The target was killer cell lectin-like receptor subfamily F member 2 from Acanthophiinae, possibly just one domain of it. Its site combined a leucine-rich helix, neighbouring strands and a hydrophobic stretch near the C-terminus.

Target sequence: MRRYMVSLDENYALLNDTDLIWEVEKLALPLALLTVKHQELEAALADLQAKLSTDWIIHEGKMYYFGDQTLQQEEWVKRCAALKAEIVSIEDKDKQRFLGTSVASRSGHFWIGYKYRAQDSKFVWHNPGVPAYVITGLMDFHSIRKTTSVSLLDSKCPMPYKCWMNHPCDEHQKGICKKSPEMRWLS

Starting minibinder, 66 residues: SIFRIIARRIAMLDPDSPRFESHLRKLASLAEIAHAKGPLSEDEFREVRRLLRAAARRARRARRRR

Modelled complex:
Amino acid sequence: MRRYMVSLDENYALLNDTDLIWEVEKLALPLALLTVKHQELEAALADLQAKLSTDWIIHEGKMYYFGDQTLQQEEWVKRCAALKAEIVSIEDKDKQRFLGTSVASRSGHFWIGYKYRAQDSKFVWHNPGVPAYVITGLMDFHSIRKTTSVSLLDSKCPMPYKCWMNHPCDEHQKGICKKSPEMRWLS
Amino acid sequence: SIFRIIARRIAMLDPDSPRFESHLRKLASLAEIAHAKGPLSEDEFREVRRLLRAAARRARRARRRR
């Protein structure tokens, strides 16, 4: 305790043990009250989010829609646009894990915006401004690459990172849309 | 109320936090959904956006003073 307190403020080194304990108690009470208020507020926010997000899930400040209607991949691209959103893209490993976990509690297959482009002989994200993240553990079961896209499998997948598979784009599957809140006043 | 919960959380945003923008974005998303589903009125939604903008301005000023 003494070493920790001195690391916060060198003046604590001058206190005897009784005075140091008193200073710790003075800091601990206001901090404890503030911590409880923060915890209560965070719990209220989590409860509010759970009650509101039956259609849209908030993750890392973005909103995700897991659509139950089964459509072709291009139809989901258009449906996401009609919702003022985009078919979901993945920027990093944490986003990939989030989507995999989210689908584990759902049924069916979900289209994402990772589609084979014959010009580049590789999969590319629908939104060209997104960093070129490569899906970890993509399972390639279909060889017709110009007509394939990646979908996320449901909870029957044996491992989360093996739940990503290419499919012919004309198959009817559920879909995932993503949008950010309007925040022009921040940038 | 939903407005009070969001407004109080905005007031507790730490302008020096490396997660400030992430937290700000989360509150903006929550307010947008609450407004679209009805529990947050148009006037309350405008006020939430005003509070979020004020928090962002305060964070920018704090960063420039260092």
């Amino acid at each position: 305790m003494r070493r920790y307190m001195v690391s916060l403020d060198e003046n604590y080194a001058l206190l005897n043990d009784t005075d140091l304990i008193w200073e710790v108690e003075k800091l601990a009470l206001p901090l404890a009250l503030l911590t409880v208020k923060h915890q209560e507020l965070e719990a209220a926010l989590a409860d509010l989010q759970a009650k509101l997000s039956t259609d849209w899930i908030i993750h890392e400040g973005k909103m995700y829609y897991f659509g139950d209607q089964t459509l072709q991949q291009e139809e989901w691209v258009k449906r996401c646009a009609a919702l003022k959103a985009e078919i979901v893209s993945i920027e990093d490993k944490d986003k990939q894990r989030f989507l995999g976990t989210s689908v584990a509690s759902r049924s069916g297959h979900f289209w994402i915006g990772y589609k084979y482009r014959a010009q580049d002989s590789k999969f590319v994200w629908h939104n060209p401004g997104v960093p070129a993240y490569v899906i970890t553990g993509l399972m390639d079961f279909h060889s017709i690459r110009k007509t394939t896209s990646v979908s996320l499998l449901d909870s029957k997948c044996p491992m989360p990172y093996k739940c990503w598979m290419n499919h012919p784009c004309d198959e009817h599957q559920k879909g995932i849309c993503k949008k950010s809140p309007e925040m022009r006043w921040l940038s | 109320s939903i407005f009070r919960i969001i407004a109080r959380r905005i007031a507790m945003l730490d302008p020096d936090s490396p997660r400030f923008e992430s937290h700000l974005r989360k509150l903006a998303s929550l307010a947008e959904i609450a407004h679209a589903k009805g529990p947050l009125s148009e006037d309350e939604f405008r006020e939430v956006r005003r509070l979020l903008r004020a928090a962002a301005r305060r964070a920018r000023r704090a960063r420039r003073r260092r």

The binder's first helix lay along target Leu41, Leu45 and Leu48, its second crossed target Ile58, Met63 and Pro181, and its third reached target Trp185. Each variant was made from, and compared with, the best design so far, called the reference. All structures and outcomes came from computation rather than experiment.

## Position 5

With phenylalanine in place of Ile5, the complex showed impaired predicted binding. The isoleucine, on the first helix, had rested against target Ala44 and Leu45, whereas the variant could not be placed reliably. A rigid ring may have been too bulky between the helices.

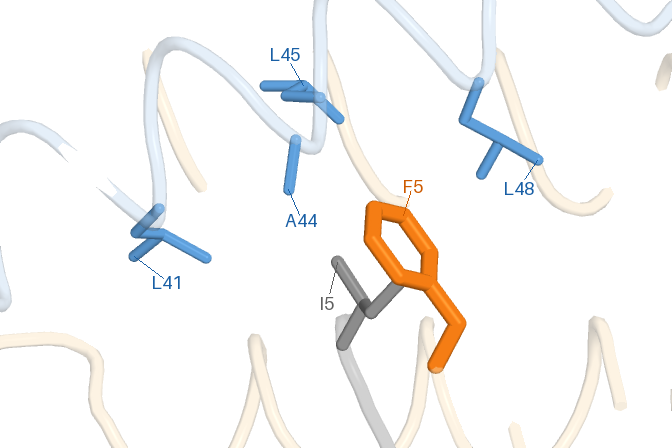
Phenylalanine in place of Ile5 near target Ala44 and Leu45, with the old side chain gray, the new one orange and target residues blue. Here and below, any dashes link polar atoms that lie close in one sampled model; the description keeps to bonds found in a majority of the models.

## Position 12

Phenylalanine in place of Met12 versus the reference was a predicted tie. The ring kept this first-helix position against target Leu34 and His38 but lost Leu41, and binder Arg53 left target Trp185. The aromatic surface apparently added nothing overall.

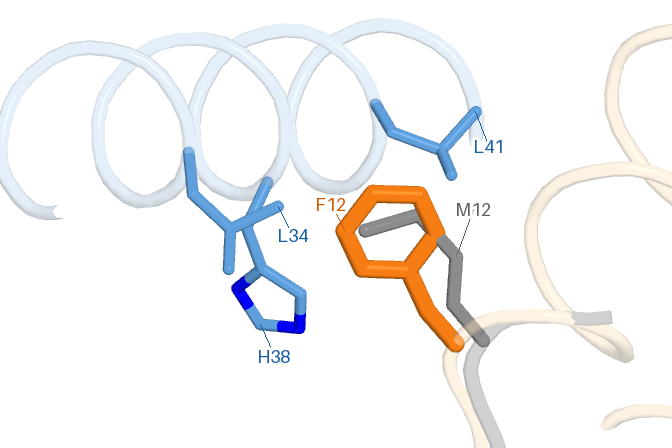
Phenylalanine in place of Met12, with target Leu34, His38 and Leu41.

## Position 60

The thing to know about lysine in place of Arg60 is that it left the modelled interaction alone. The arginine, on the third helix, had only grazed target Leu186, and lysine kept the charge without finding a lasting partner.

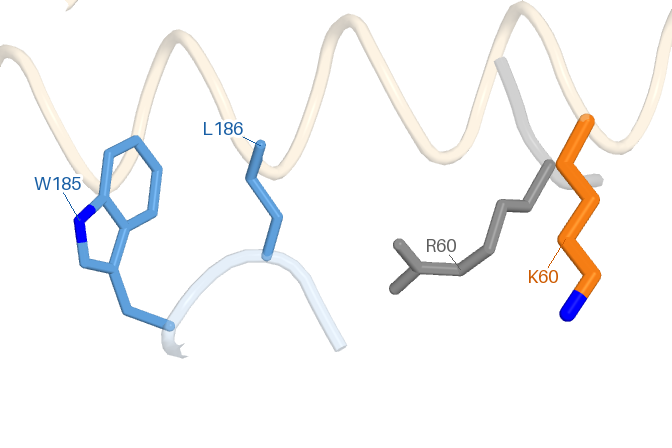
Lysine in place of Arg60, with target Trp185 and Leu186.

## Glutamine at position 60

With glutamine in place of Arg60, predicted binding was essentially unchanged. Glutamine made no persistent contact, and binder Arg25 lost touch with target Pro181. The positive charge at this peripheral position seemed dispensable.

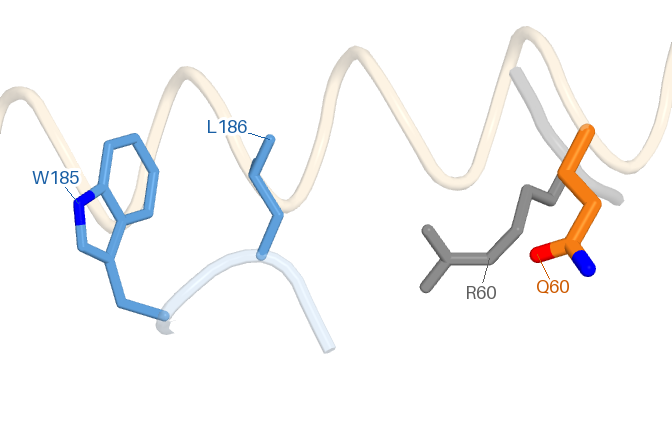
Glutamine in place of Arg60, with target Trp185 and Leu186.

## Positions 26 and 33

Arginine in place of Lys26 and glutamate in place of Ile33, set against the reference, left the predicted advantage with the reference. On the second helix, Lys26 had merely brushed target Gln49, Ile58 and Gly61, while Ile33 nestled among target Leu52, Ile58 and Met63. No dependable arrangement emerged for the variant. A carboxylate in that greasy patch was the likelier culprit, though the mutations were not separated.

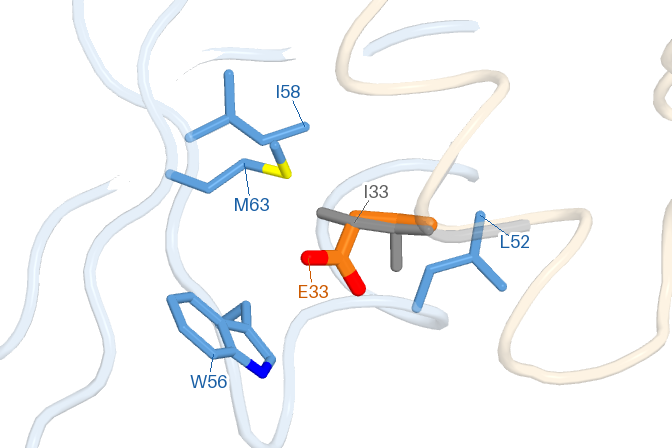
Glutamate in place of Ile33, overlaid on the earlier pose, with target Leu52, Trp56, Ile58 and Met63.

## Position 29

Glycine in place of Ser29 greatly strengthened the predicted interaction, and this variant became the reference. Serine had touched target Ile58, Met63 and Pro181 and hydrogen-bonded to the backbone of target Gly61, whereas glycine only skimmed the surface. Around it, binder Lys26, Glu32 and Ala34 gained contact with target Ile58, Met63 and Leu52, respectively. Binder Arg25 and Ala28 lost target Pro181, and binder Leu30 lost target Leu48. Removing the side chain probably let the second helix settle more snugly, which outweighed a hydrogen bond.

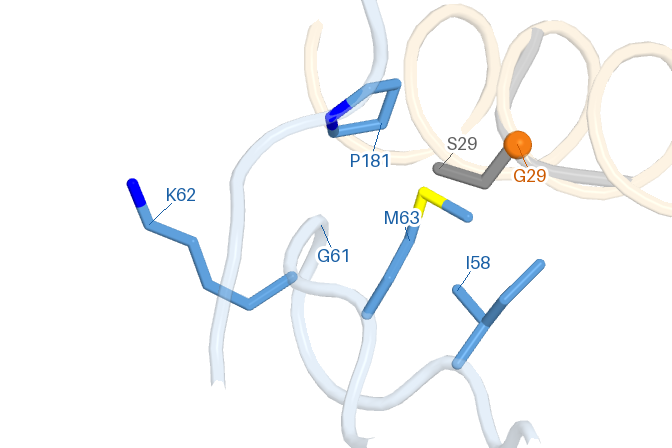
Glycine in place of Ser29, with target Ile58, Gly61, Met63 and Pro181.

## Positions 9 and 52

With tryptophan in place of Arg9 and valine in place of Leu52, computed binding was impaired. Arginine had lain across target Leu41 and Leu45 and formed a salt bridge with Glu42, while tryptophan met target Leu41 and Ala44. Valine kept the third helix's contact with target Trp185. Binder Ile2 and Ile5 lost contacts as His23 and Lys26 gained others, suggesting that the binder had shifted, but neither mutation could be blamed alone.

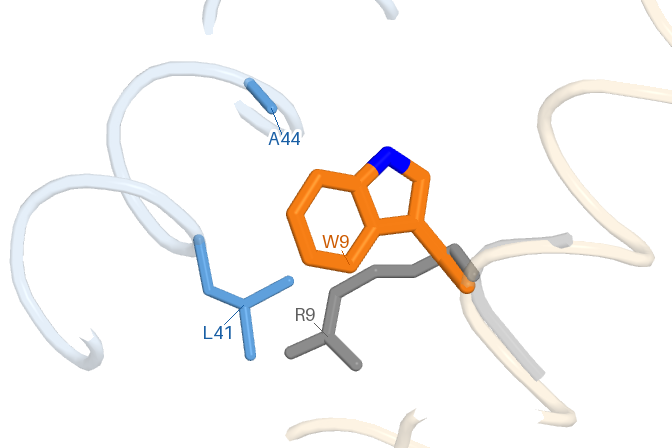
Tryptophan in place of Arg9, the old binder overlaid on the new pose, with target Leu41 and Ala44.

## Positions 30 and 33

Glutamine in place of Leu30 and tryptophan in place of Ile33 gave the reference a large predicted advantage. Leucine had contacted target Leu45, Gln49 and Ile58, and isoleucine target Leu52, Trp56, Ile58 and Met63. The variant had no trustworthy binding geometry. Added polarity, added bulk or both may have disrupted the hydrophobic centre of the interface.

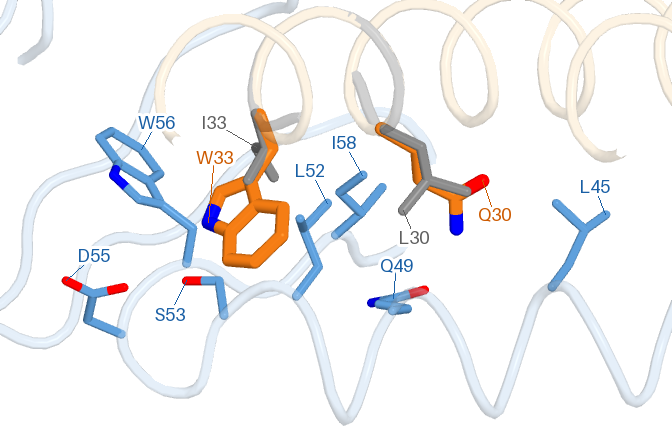
Glutamine in place of Leu30 and tryptophan in place of Ile33, overlaid on the earlier pose, with target Leu45, Gln49, Leu52, Trp56 and Ile58.

## Positions 9 and 53

The point about lysine in place of Arg9 and alanine in place of Arg53 is that together they weakened the modelled interaction. Lysine preserved the salt bridge to target Glu42 and contact with Leu45, but lost Leu41. Alanine touched target Trp185, giving up arginine's hydrogen bond to that backbone and its contact with target Leu186. Binder Ala28 and Lys37 also lost contacts. Either mutation could have been responsible.

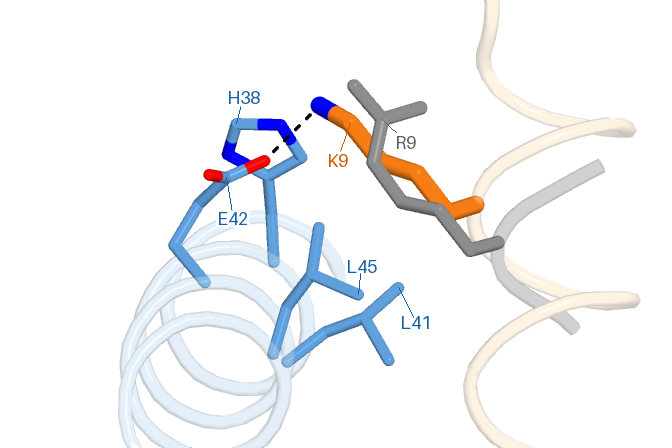
Lysine in place of Arg9, with target His38, Leu41, Glu42 and Leu45.

## Valine at position 12

With valine in place of Met12, the complex showed about the same predicted binding. Methionine had reached target His38 and Leu41, while the shorter valine held on to neither. Binder Arg19 and His23 took up those respective partners, perhaps compensating. Binder Ile2 moved from target Leu48 to Leu52, and binder Ile5 left target Ala44 and Leu45, so the first helix seemed able to shift at little cost.

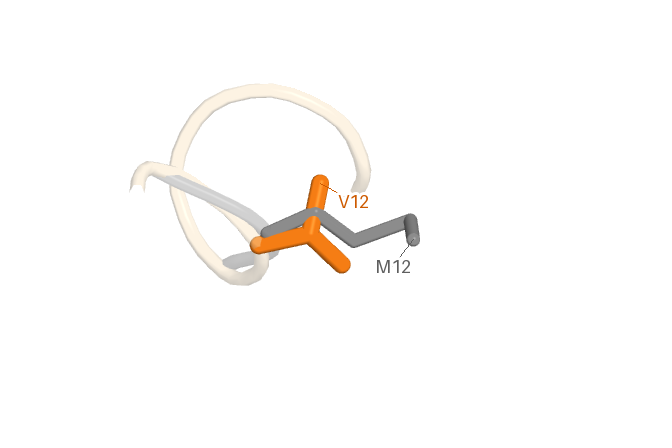
Valine in place of Met12, the old binder overlaid on the new pose.

## Position 9

Isoleucine in place of Arg9 versus the reference came out in the variant's favor in predicted binding, and it was carried forward. The position gave up target Leu41 and the salt bridge to Glu42, sitting instead against target Ala44, Leu45 and Leu48. Binder Ile5 moved to target Leu48 and Lys51, binder Ile2 gained target Leu52, and binder Arg8 left target Leu41. A compact, branched side chain apparently suited this apolar stripe better than a long, charged one.

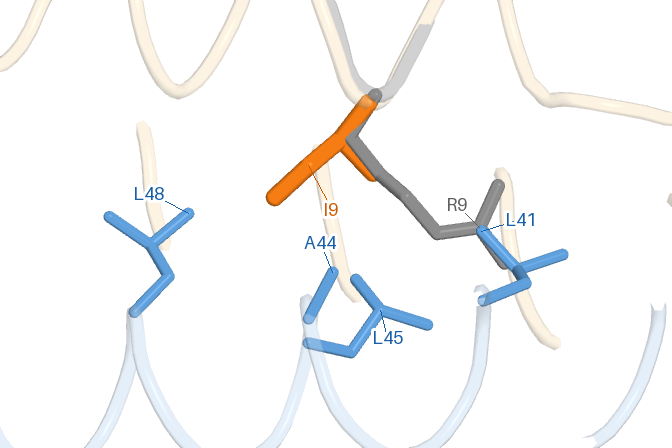
Isoleucine in place of Arg9, the old binder overlaid on the new pose, with target Leu41, Ala44, Leu45 and Leu48.

## Position 33

The thing to know about methionine in place of Ile33 is that it sharply weakened the predicted interaction. Both residues touched target Trp56 and Ile58, but methionine exchanged target Met63 for Ser53. Hydrophobicity alone seemed insufficient here: isoleucine's branched shape probably filled the patch better than a flexible chain could.

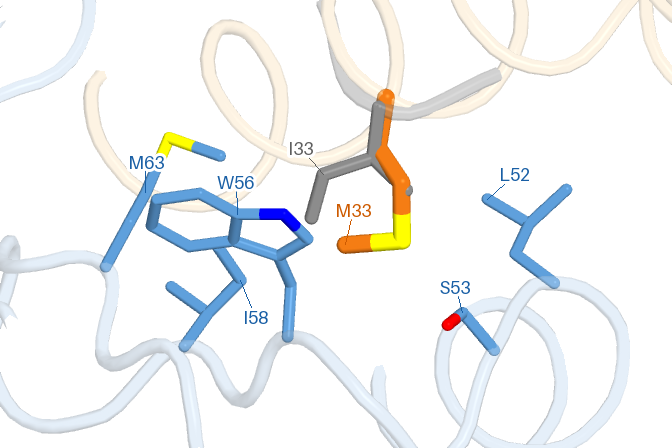
Methionine in place of Ile33, with target Ser53, Trp56, Ile58 and Met63.

## Position 36

With isoleucine in place of Ala36, computed binding hardly changed. Alanine, on the second helix, had no regular partner, and isoleucine only brushed target Trp56 and Met63. Binder Ile2 gained target Lys51 and binder Ile33 gained target Leu52, without evident benefit.

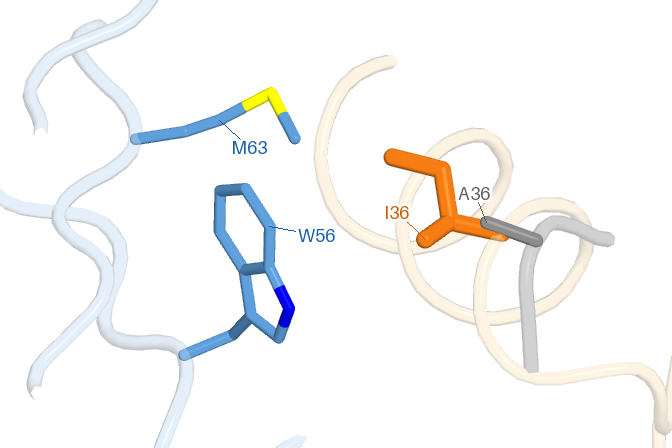
Isoleucine in place of Ala36, with target Trp56 and Met63.

## Positions 19 and 25

Glycine in place of Arg19 and threonine in place of Arg25 gave the variant the predicted advantage, making it the new reference. Both lay in the second helix. Glycine dropped the contact with target His38, while threonine kept target Met183 and added Gly61 and Pro181. The shorter threonine may have fitted more closely against these loops, but its contribution could not be separated from that of the glycine.

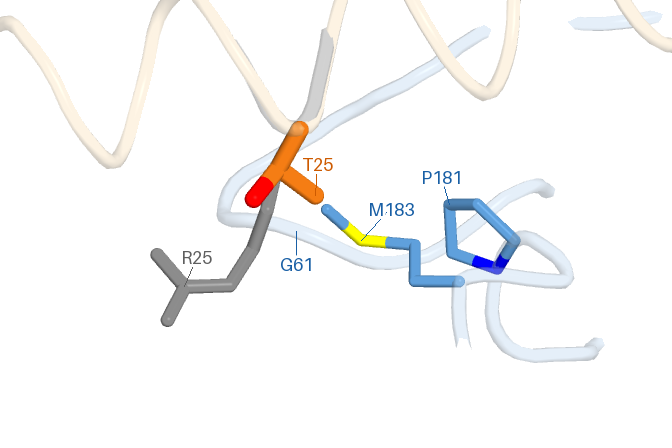
Threonine in place of Arg25, with target Gly61, Pro181 and Met183.

## Position 53

Lysine in place of Arg53 left the modelled interaction much as it was. Lysine kept the hydrogen bond to the backbone of target Trp185, added one to that of Ser187 and leaned on Leu186. Either long, positively charged donor appeared to serve.

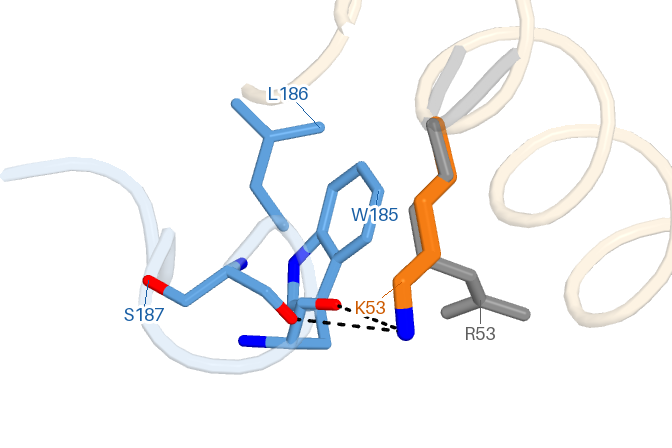
Lysine in place of Arg53, with target Trp185, Leu186 and Ser187.

## Position 49

With glutamine in place of Arg49, the complex showed no real change in predicted binding. Both side chains lay against target Trp185 from the third helix, suggesting that this contact did not require a charge.

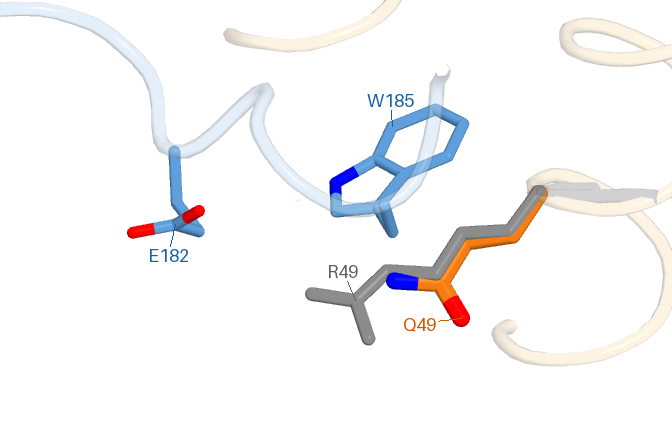
Glutamine in place of Arg49, with target Glu182 and Trp185.

## Positions 24 and 53

Glutamine in place of both Leu24 and Arg53, compared with the reference, left the reference far ahead in predicted binding. Both glutamines touched target Trp185, but the second-helix leucine's contact with target Leu186 and the arginine's backbone hydrogen bond were gone. Binder Thr25 lost target Pro181 and Met183, binder Ile33 lost target Ile58, and binder Glu32 came close to the like-charged target Glu182. The disturbance seemed to spread along the second helix, though which mutation caused it remained open.

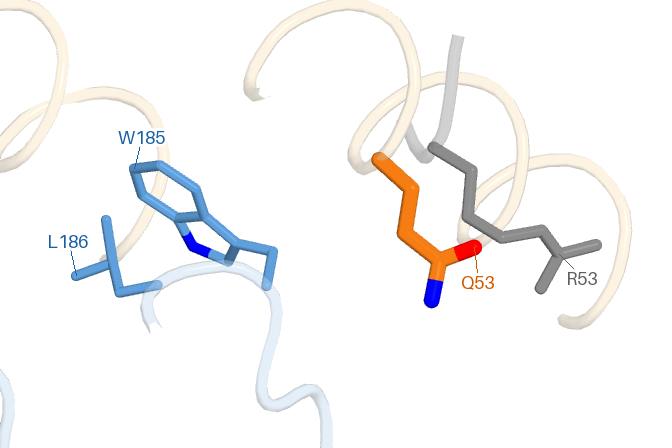
Glutamine in place of Arg53, with target Trp185 and Leu186.

## What the target wants

The best design carried isoleucine in place of Arg9, glycine in place of Arg19, threonine in place of Arg25 and glycine in place of Ser29. It was predicted to bind far better than the start, with a confidently modelled interface.

Final sequence: SIFRIIARIIAMLDPDSPGFESHLTKLAGLAEIAHAKGPLSEDEFREVRRLLRAAARRARRARRRR

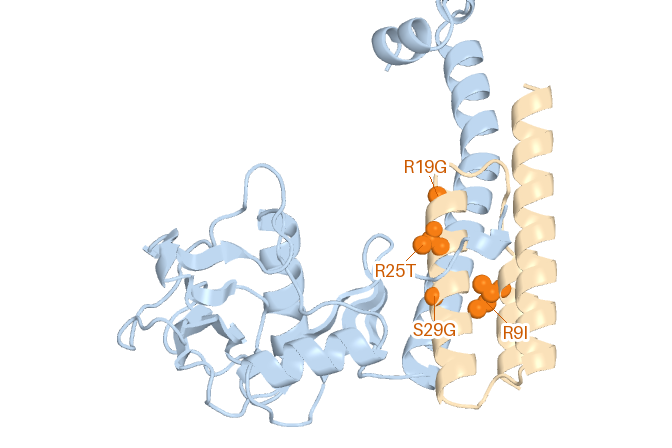
The final complex, with the target pale blue, the binder pale orange and side chains that differ from the start as orange spheres.

The predictions favored a closely seated second helix, with glycine at binder position 29 and isoleucine at 33 against target Trp56, Ile58 and Met63. Methionine at 33 was strongly disfavored, and paired mutations that put glutamate or tryptophan there also lost. The best design kept leucines at binder positions 24 and 30, and glutamine at either looked risky, although each was tried only in a pair. Glycine at 19 and threonine at 25 were favored together.

Along the target's leucine-rich helix, the predictions preferred branched aliphatic side chains, with isoleucine at binder positions 5 and 9, even at the cost of a salt bridge. Variants with aromatic rings there fared worse. Near target Trp185, they supported keeping arginine or lysine at binder position 53 to donate a hydrogen bond to the backbone. Binder positions 12, 36, 49 and 60 tolerated the mutations tried, but offered no predicted gain.